The target is DNA mimic protein DMP19 C-terminal domain-containing protein, from Deinococcus.

Target sequence: MTDPTPEPSPIRDLSGPPLARLARQALRTWAAGEPQSGLLARLPDPERLAVMAWWMDGQVKNGSFVQWHVNGLSTHAPELAAYDAGKGPHADQVAELLRAVHAQLQAPAGPDVAALHALSRQYFDVSDLAVDELSAALAR

Starting nanobody, numbered sequentially along the chain: EVQLVESGGGLVQAGGSLRLSCVASGIGYRLDLMAWYRQPPGNERDWVATISKSLRVYADSVKGRFTVSRDNAKNTLYLQMNSLEPEDTATYYCWDQEKNIWGQGTLVTVSS

Predicted structure:
């Protein structure tokens, strides 16, 4: 159940932060019919982590951490928390948000949806700056 | 070995205030990712607030009335509850989310 990948235009979109550009370049290699897990398994770590982070950014901004979880991507939470940690003050907040989301998802009674929504609102406040910090870390 | 003990609950009139404490004990233990939950009589536990080094996040039902804080030197987590309503009546728990350690709870009763 994957959306079709649109054909790339003859003029590449070079706009947006470096993290997004790295993710989009990696996604251009995604074969028709290839599951997401197959793509992630064959990408080198910088590209793989950029794709995971950019997918999370889009999912959370579209439908909160609830959508991200329902679409099966929340298993990335511990690895993305480790990826964001130490990259800057806003990325550190995203790392802490991801730890809190992970703890919600591991709760024996299941996650509290109100908590996931509140954590998502905090993510909205910091995410663009965190993406800039992750992008800056890529240049090093 | 790590224990969380809540205190500060009691009976209070609507509109009143209480401050709850959660004291953590355990050699080498330091507060990190912590939450407050509450369980109204006959209901499930509901999330109230989460606190970490850089996060303080609240449920909509308590935002603006409750404040979570901590004193790292005393290994103590606080919940300041203002403008209390009868709907705030519950047993309040602190929780170390990553270690899955709960306190025993402290009862808050808000009378109309």
């Amino acid at each position: 159940m994957t959306d079709p990948t649109p054909e790339p235009s003859p003029i590449r979109d070079l706009s947006g932060p470096p993290l997004a550009r790295l993710a989009r370049q990696a996604l251009r290699t995604w074969a028709a019919g290839e599951p997401q897990s197959g793509l992630l398994a064959r990408l080198p770590d910088p590209e793989r982590l950029a794709v995971m982070a950019w997918w999370m950014d889009g999912q959370v901004k579209n439908g909160s951490f609830v959508q991200w979880h329902v679409n099966g991507l929340s298993t990335h939470a511990p690895e993305l928390a480790a990826y964001d940690a130490g990259k800057g003050p806003h990325a550190d907040q995203v790392a802490e948000l991801l730890r809190a989301v992970h703890a919600q998802l591991q709760a024996p009674a299941g996650p509290d949806v109100a908590a996931l929504h509140a954590l998502s609102r905090q993510y909205f406040d910091v995410s663009d700056l965190a993406v800039d910090e992750l992008s800056a870390a890529l240049a090093r | 070995e790590v224990q969380l003990v809540e205190s500060g609950g009691g009976l209070v009139q609507a509109g009143g205030s209480l401050r709850l404490s959660c004291v953590a004990s355990g050699i080498g233990y330091r507060l990190d990712l912590m939450a407050w939950y509450r369980q109204p009589p006959g209901n499930e536990r509901d999330w109230v607030a989460t606190i970490s080094k850089s996060l303080r996040v609240y449920a909509d039902s308590v935002k603006g009335r409750f404040t979570v804080s901590r004193d790292n030197a005393k290994n103590t987590l606080y919940l300041q509850m203002n403008s209390l309503e009868p709907e705030d009546t519950a047993t309040y728990y602190c929780w170390d989310q990553e270690k899955n350690i709960w306190g025993q709870g402290t009862l808050v009763t808000v009378s109309s």

Every structure and binding effect described here is a computed prediction, and none comes from measurement.

## Trial 1: Leu33

Replacing the binder's leucine 33 with glutamate, in CDR1, would impair recognition of the target. True?

Result: True, predicted recognition suffers greatly.

Leu33 packs against the target's Arg99 and Ala100. With glutamate, no reliable bound arrangement emerges. Although Arg99 offers an opposite charge, this spot seems to need leucine's nonpolar packing.

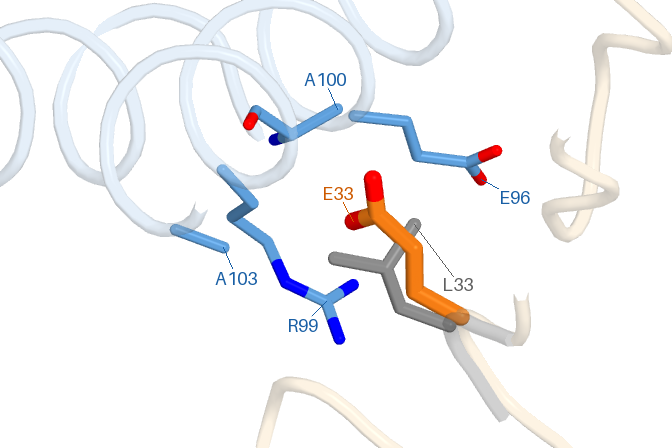
Leucine 33 to glutamate, overlaid on the earlier pose near Arg99 and Ala100, with the old side chain gray, the new one orange and target residues blue. Throughout, dashed lines are the polar contacts of just the one model drawn; the description keeps to bonds found in a majority of the models.

## Trial 2: Leu55

What is the predicted effect on binding of changing the binder's leucine 55 to histidine, in CDR2?

Result: Negative, and strongly so.

Leu55 rests on the target's Glu96 and Leu97, and the histidine variant cannot be placed with confidence. A flat, polar ring probably substitutes poorly for a branched hydrocarbon against Leu97.

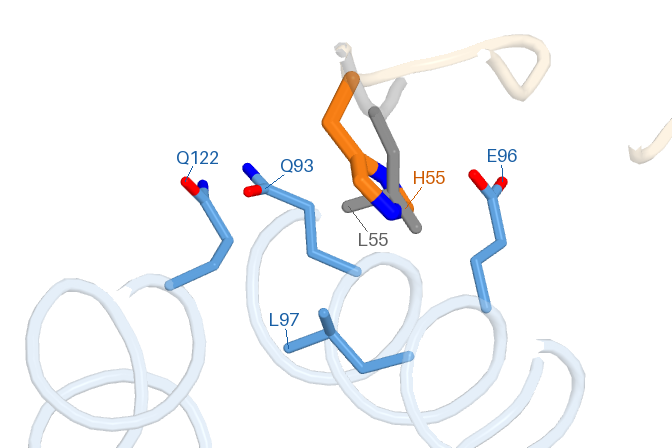
Leucine 55 to histidine, overlaid on the earlier pose near target Glu96 and Leu97.

## Trial 3: Leu33

Would you call the binder's leucine 33 to serine replacement a gain or a loss for binding?

Result: Seemingly a large loss, by prediction.

No dependable complex forms in the model. Serine is short and polar, so it presumably cannot cover the target's Arg99 and Ala100 as leucine does.

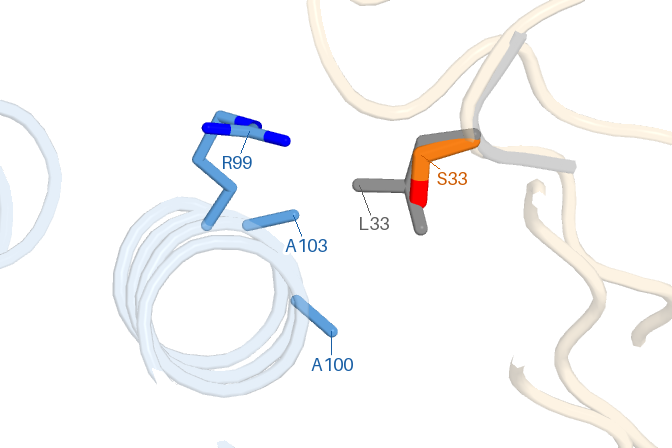
Leucine 33 to serine, with target Arg99, Ala100 and Ala103.

## Trial 4: Ser54

Would changing the binder's serine 54 to valine, in CDR2, help or hurt the interaction?

Result: Help, the prediction says. This becomes the best design so far.

Ser54 hydrogen-bonds to the target's Glu96, including through the backbone. Valine instead packs against Gln93 and Glu96, while binder Asp32 comes near the like-charged Glu96. The added packing appears to outweigh these costs: even polar residues have carbon stems that a nonpolar group can lean on.

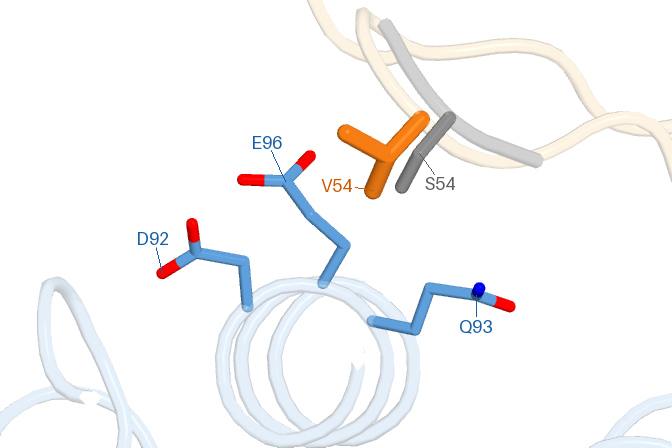
Serine 54 to valine, with target Asp92, Gln93 and Glu96.

## Trial 5: Ser52

Were the binder to carry serine 52 to tyrosine, in CDR2, how would it fare against the best design so far?

Result: Likely far worse in predicted binding.

Ser52 makes a hydrogen bond to the target's Glu96. Tyrosine keeps a hydroxyl, but its variant has no convincing pose, perhaps because the ring needs more room than exists here.

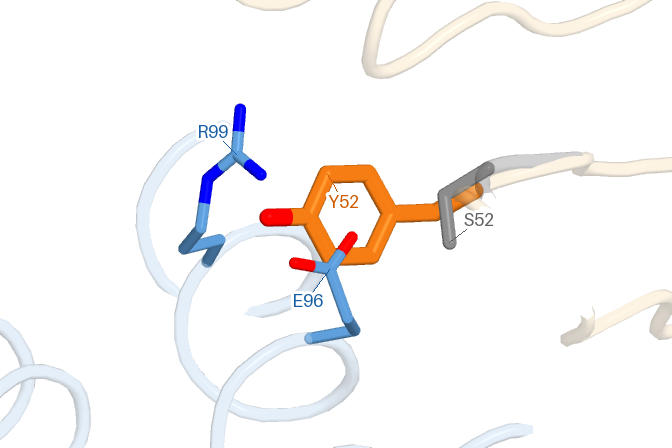
Serine 52 to tyrosine, overlaid on the earlier pose near target Glu96 and Arg99.

## Trial 6: Lys53

Changing the binder's lysine 53 to valine, in CDR2, would impair recognition. True?

Result: True, it is predicted to be badly impaired.

Both side chains only graze the target's Glu96, so the contacts do not explain the drop. Lysine's positive charge may help near this acidic residue, or valine may alter the loop's shape.

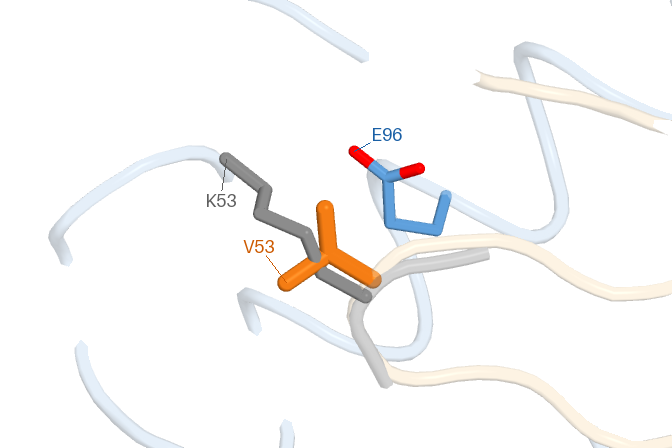
Lysine 53 to valine, with target Glu96.

## Trial 7: Lys53

How is the binder's lysine 53 to isoleucine replacement expected to affect binding?

Result: Negatively, by a wide margin.

Lysine's light touch on the target's Glu96 gives way to an uncertain pose. Like valine, isoleucine is uncharged and branches next to the backbone, so these trials cannot separate charge from shape.

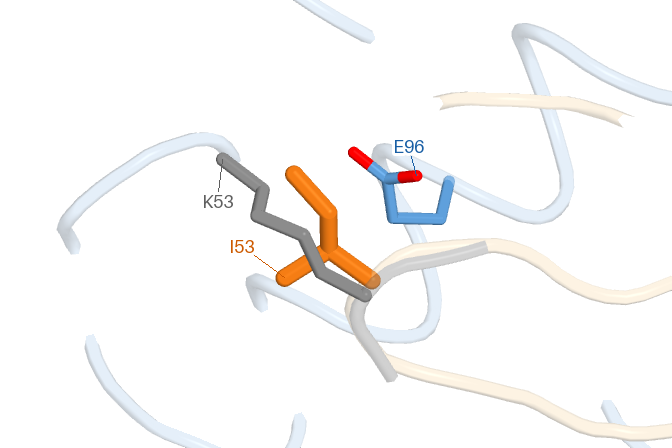
Lysine 53 to isoleucine, overlaid on the earlier pose near target Glu96.

## Trial 8: Leu55

In your view, is changing the binder's leucine 55 to glutamate a gain or a loss?

Result: Seemingly a heavy loss in modelled binding.

The variant finds no trustworthy placement. Where leucine packs on the target's Glu96 and Leu97, glutamate would bring a negative charge beside one and a poor nonpolar partner for the other.

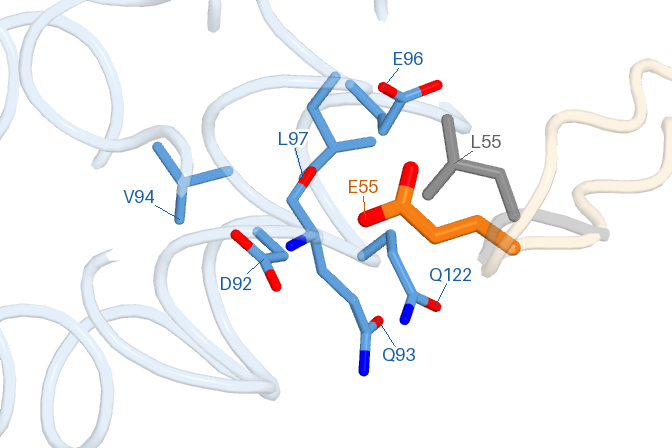
Leucine 55 to glutamate, overlaid on the earlier pose near target Asp92, Glu96 and Leu97.

## Trial 9: Leu33

Would changing the binder's leucine 33 to tyrosine help or hurt the interaction?

Result: Hurt, and severely, in the prediction.

The model cannot settle on a complex. Tyrosine offers ample surface for packing, so the patch at the target's Arg99 and Ala100 apparently selects for size and shape too.

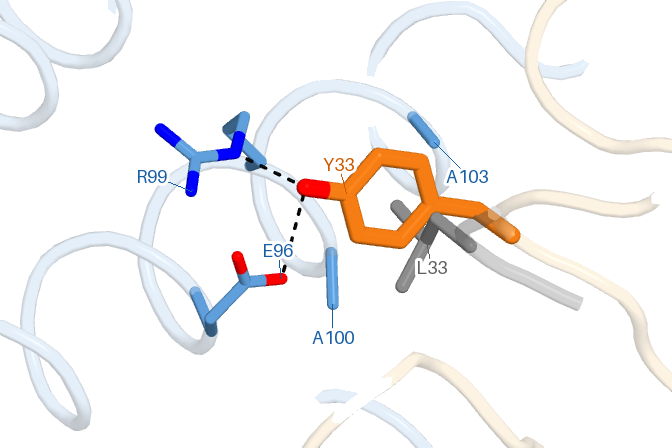
Leucine 33 to tyrosine, with target Glu96, Arg99, Ala100 and Ala103.

## Trial 10: Ser52

With serine 52 changed to threonine, how would the binder compare with the best design so far?

Result: Likely much worse in computed binding.

Threonine packs against the target's Glu96 but loses serine's hydrogen bond. As with tyrosine, crowding is a plausible cause, here from just one extra methyl group.

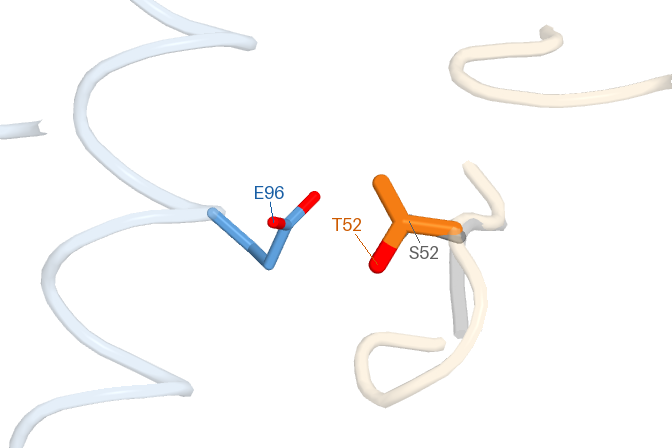
Serine 52 to threonine, with target Glu96.

## Trial 11: Val57

Changing the binder's valine 57 to tyrosine, in CDR2, would impair recognition. True?

Result: True, predicted recognition falls sharply.

Val57 sits against the target's Ala118, whereas the tyrosine variant has no well-defined pose. A compact side chain probably fits this helix face better than a long aromatic one.

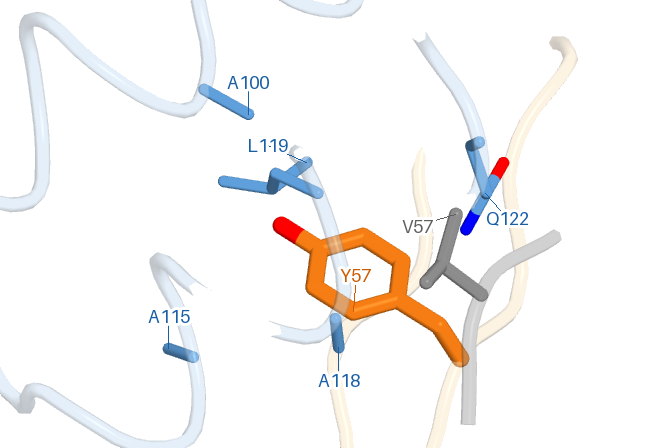
Valine 57 to tyrosine, with target Ala115, Ala118, Leu119 and Gln122.

## Trial 12: Gln97

What is the modelled effect on binding of changing the binder's glutamine 97 to leucine, in CDR3?

Result: Negative, markedly so.

Gln97 brushes the target's Ala100, Ala103 and Gln104, while leucine packs on Ala103. That firmer contact does not account for the decline. Glutamine's polar amide may suit the neighbourhood of Gln104 better.

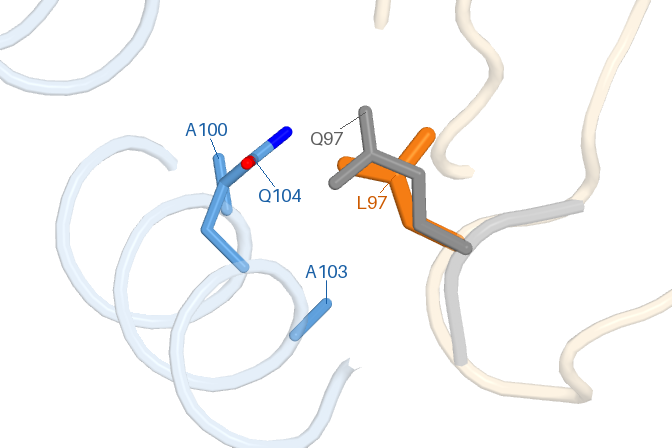
Glutamine 97 to leucine, with target Ala100, Ala103 and Gln104.

## Trial 13: Leu33

Would you judge the binder's leucine 33 to aspartate replacement a gain or a loss?

Result: Seemingly a major loss in expected binding.

No credible pose remains. Aspartate is close to leucine in outline but charged, which suggests that packing on the target's Arg99 and Ala100 needs nonpolar character as well as fit.

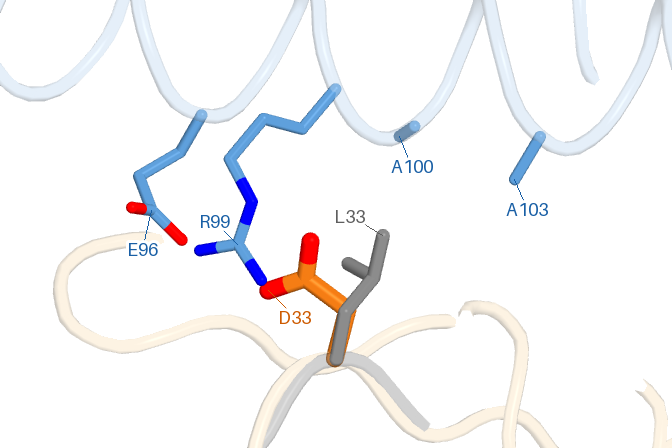
Leucine 33 to aspartate, overlaid on the earlier pose near target Arg99 and Ala100.

## Trial 14: Ser52

Would changing the binder's serine 52 to glycine help or hurt the interaction?

Result: Help, greatly, in the prediction. This becomes the best design so far, with Val54 carried forward.

Glycine gives up serine's hydrogen bond and scarcely meets the target's Glu96. However, binder Lys53 gains a backbone hydrogen bond to Glu96, and Val54 now also packs on target Asp92. Removing the side chain probably lets the loop settle closer, a benefit that survives binder Asp46 approaching the like-charged target Asp112.

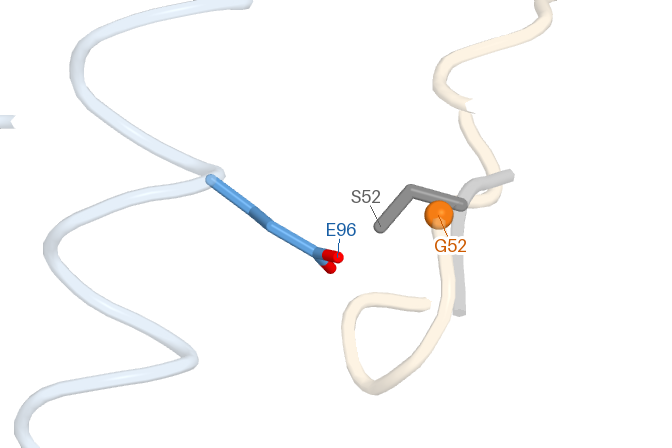
Serine 52 to glycine, with target Glu96.

## Trial 15: Leu55

Were the binder to carry leucine 55 to phenylalanine, how would it fare against the best design so far?

Result: Likely far worse in predicted binding.

Phenylalanine keeps the packing on the target's Glu96 and Leu97 and reaches Leu119, but Leu55's backbone hydrogen bond to Glu96 disappears. Binder Val54 loses target Asp92, and binder Val57 loses Leu119. The larger ring seems to displace the loop, costing more than is gained as binder Asp46 moves away from target Asp112.

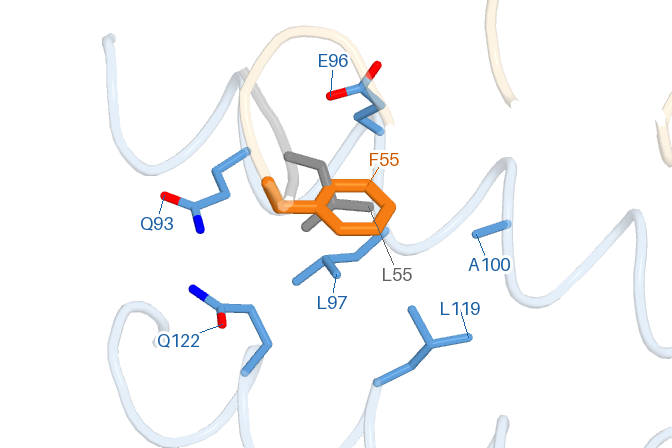
Leucine 55 to phenylalanine, with target Glu96, Leu97 and Leu119.

## Trial 16: Gly52

Changing the binder's glycine 52 to asparagine would impair recognition. True?

Result: True, modelled recognition is greatly impaired.

Glycine hardly contacts the target's Glu96, yet asparagine leaves the complex without a reliable pose. Together with serine, threonine and tyrosine, this suggests that the position works best with no side chain in the way.

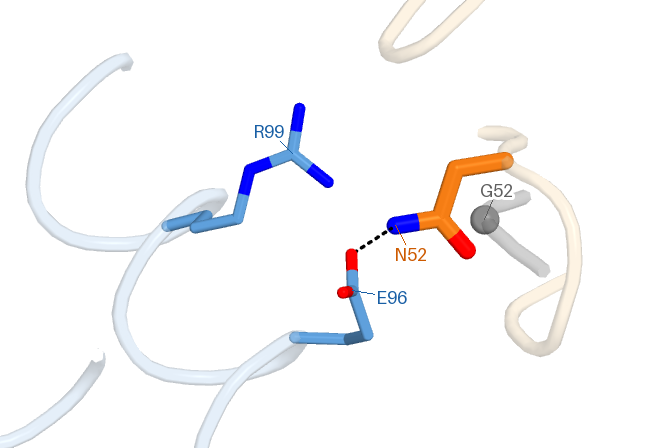
Glycine 52 to asparagine, overlaid on the earlier pose near target Glu96 and Arg99.

## What this target wants

The best design overall combines serine 54 to valine with serine 52 to glycine. It is predicted to bind far better than the starting nanobody, with a confidently modelled interface.

Final sequence: EVQLVESGGGLVQAGGSLRLSCVASGIGYRLDLMAWYRQPPGNERDWVATIGKVLRVYADSVKGRFTVSRDNAKNTLYLQMNSLEPEDTATYYCWDQEKNIWGQGTLVTVSS

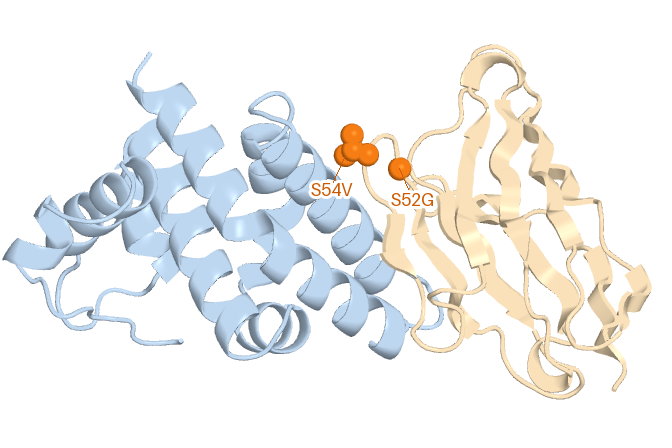
The whole final complex, with the target pale blue, the binder pale orange and side chains that differ from the start as orange spheres.

The predictions favor a CDR2 that lies close against the target helix bearing Glu96. Binder Gly52 appears to make room, and Lys53, Val54 and Leu55 all form backbone hydrogen bonds to Glu96. Compact nonpolar side chains supply the packing: Val54 on target Asp92, Gln93 and Glu96, Leu55 on Glu96 and Leu97, and Val57 on Ala118, Leu119 and Gln122. In CDR1, leucine is preferred at position 33, over target Arg99 and Ala100. In CDR3, the polar Gln97 packs on target Ala103 and hydrogen-bonds to Gln104.

Other binder contacts go untested. Asp32 and Glu98 form salt bridges with target Arg99, and Asp60 with Arg121. Tyr37 hydrogen-bonds to target Gln104, and Trp47 covers Asp112, Ala114, Ala115 and Ala118.

The predictions disfavor aromatic rings at binder positions 33, 52, 55 and 57, polar or acidic substitutes for either interface leucine, valine or isoleucine at 53, and leucine at 97. Above all, they favor side chains that let the whole loop fit, even at the price of an individual hydrogen bond.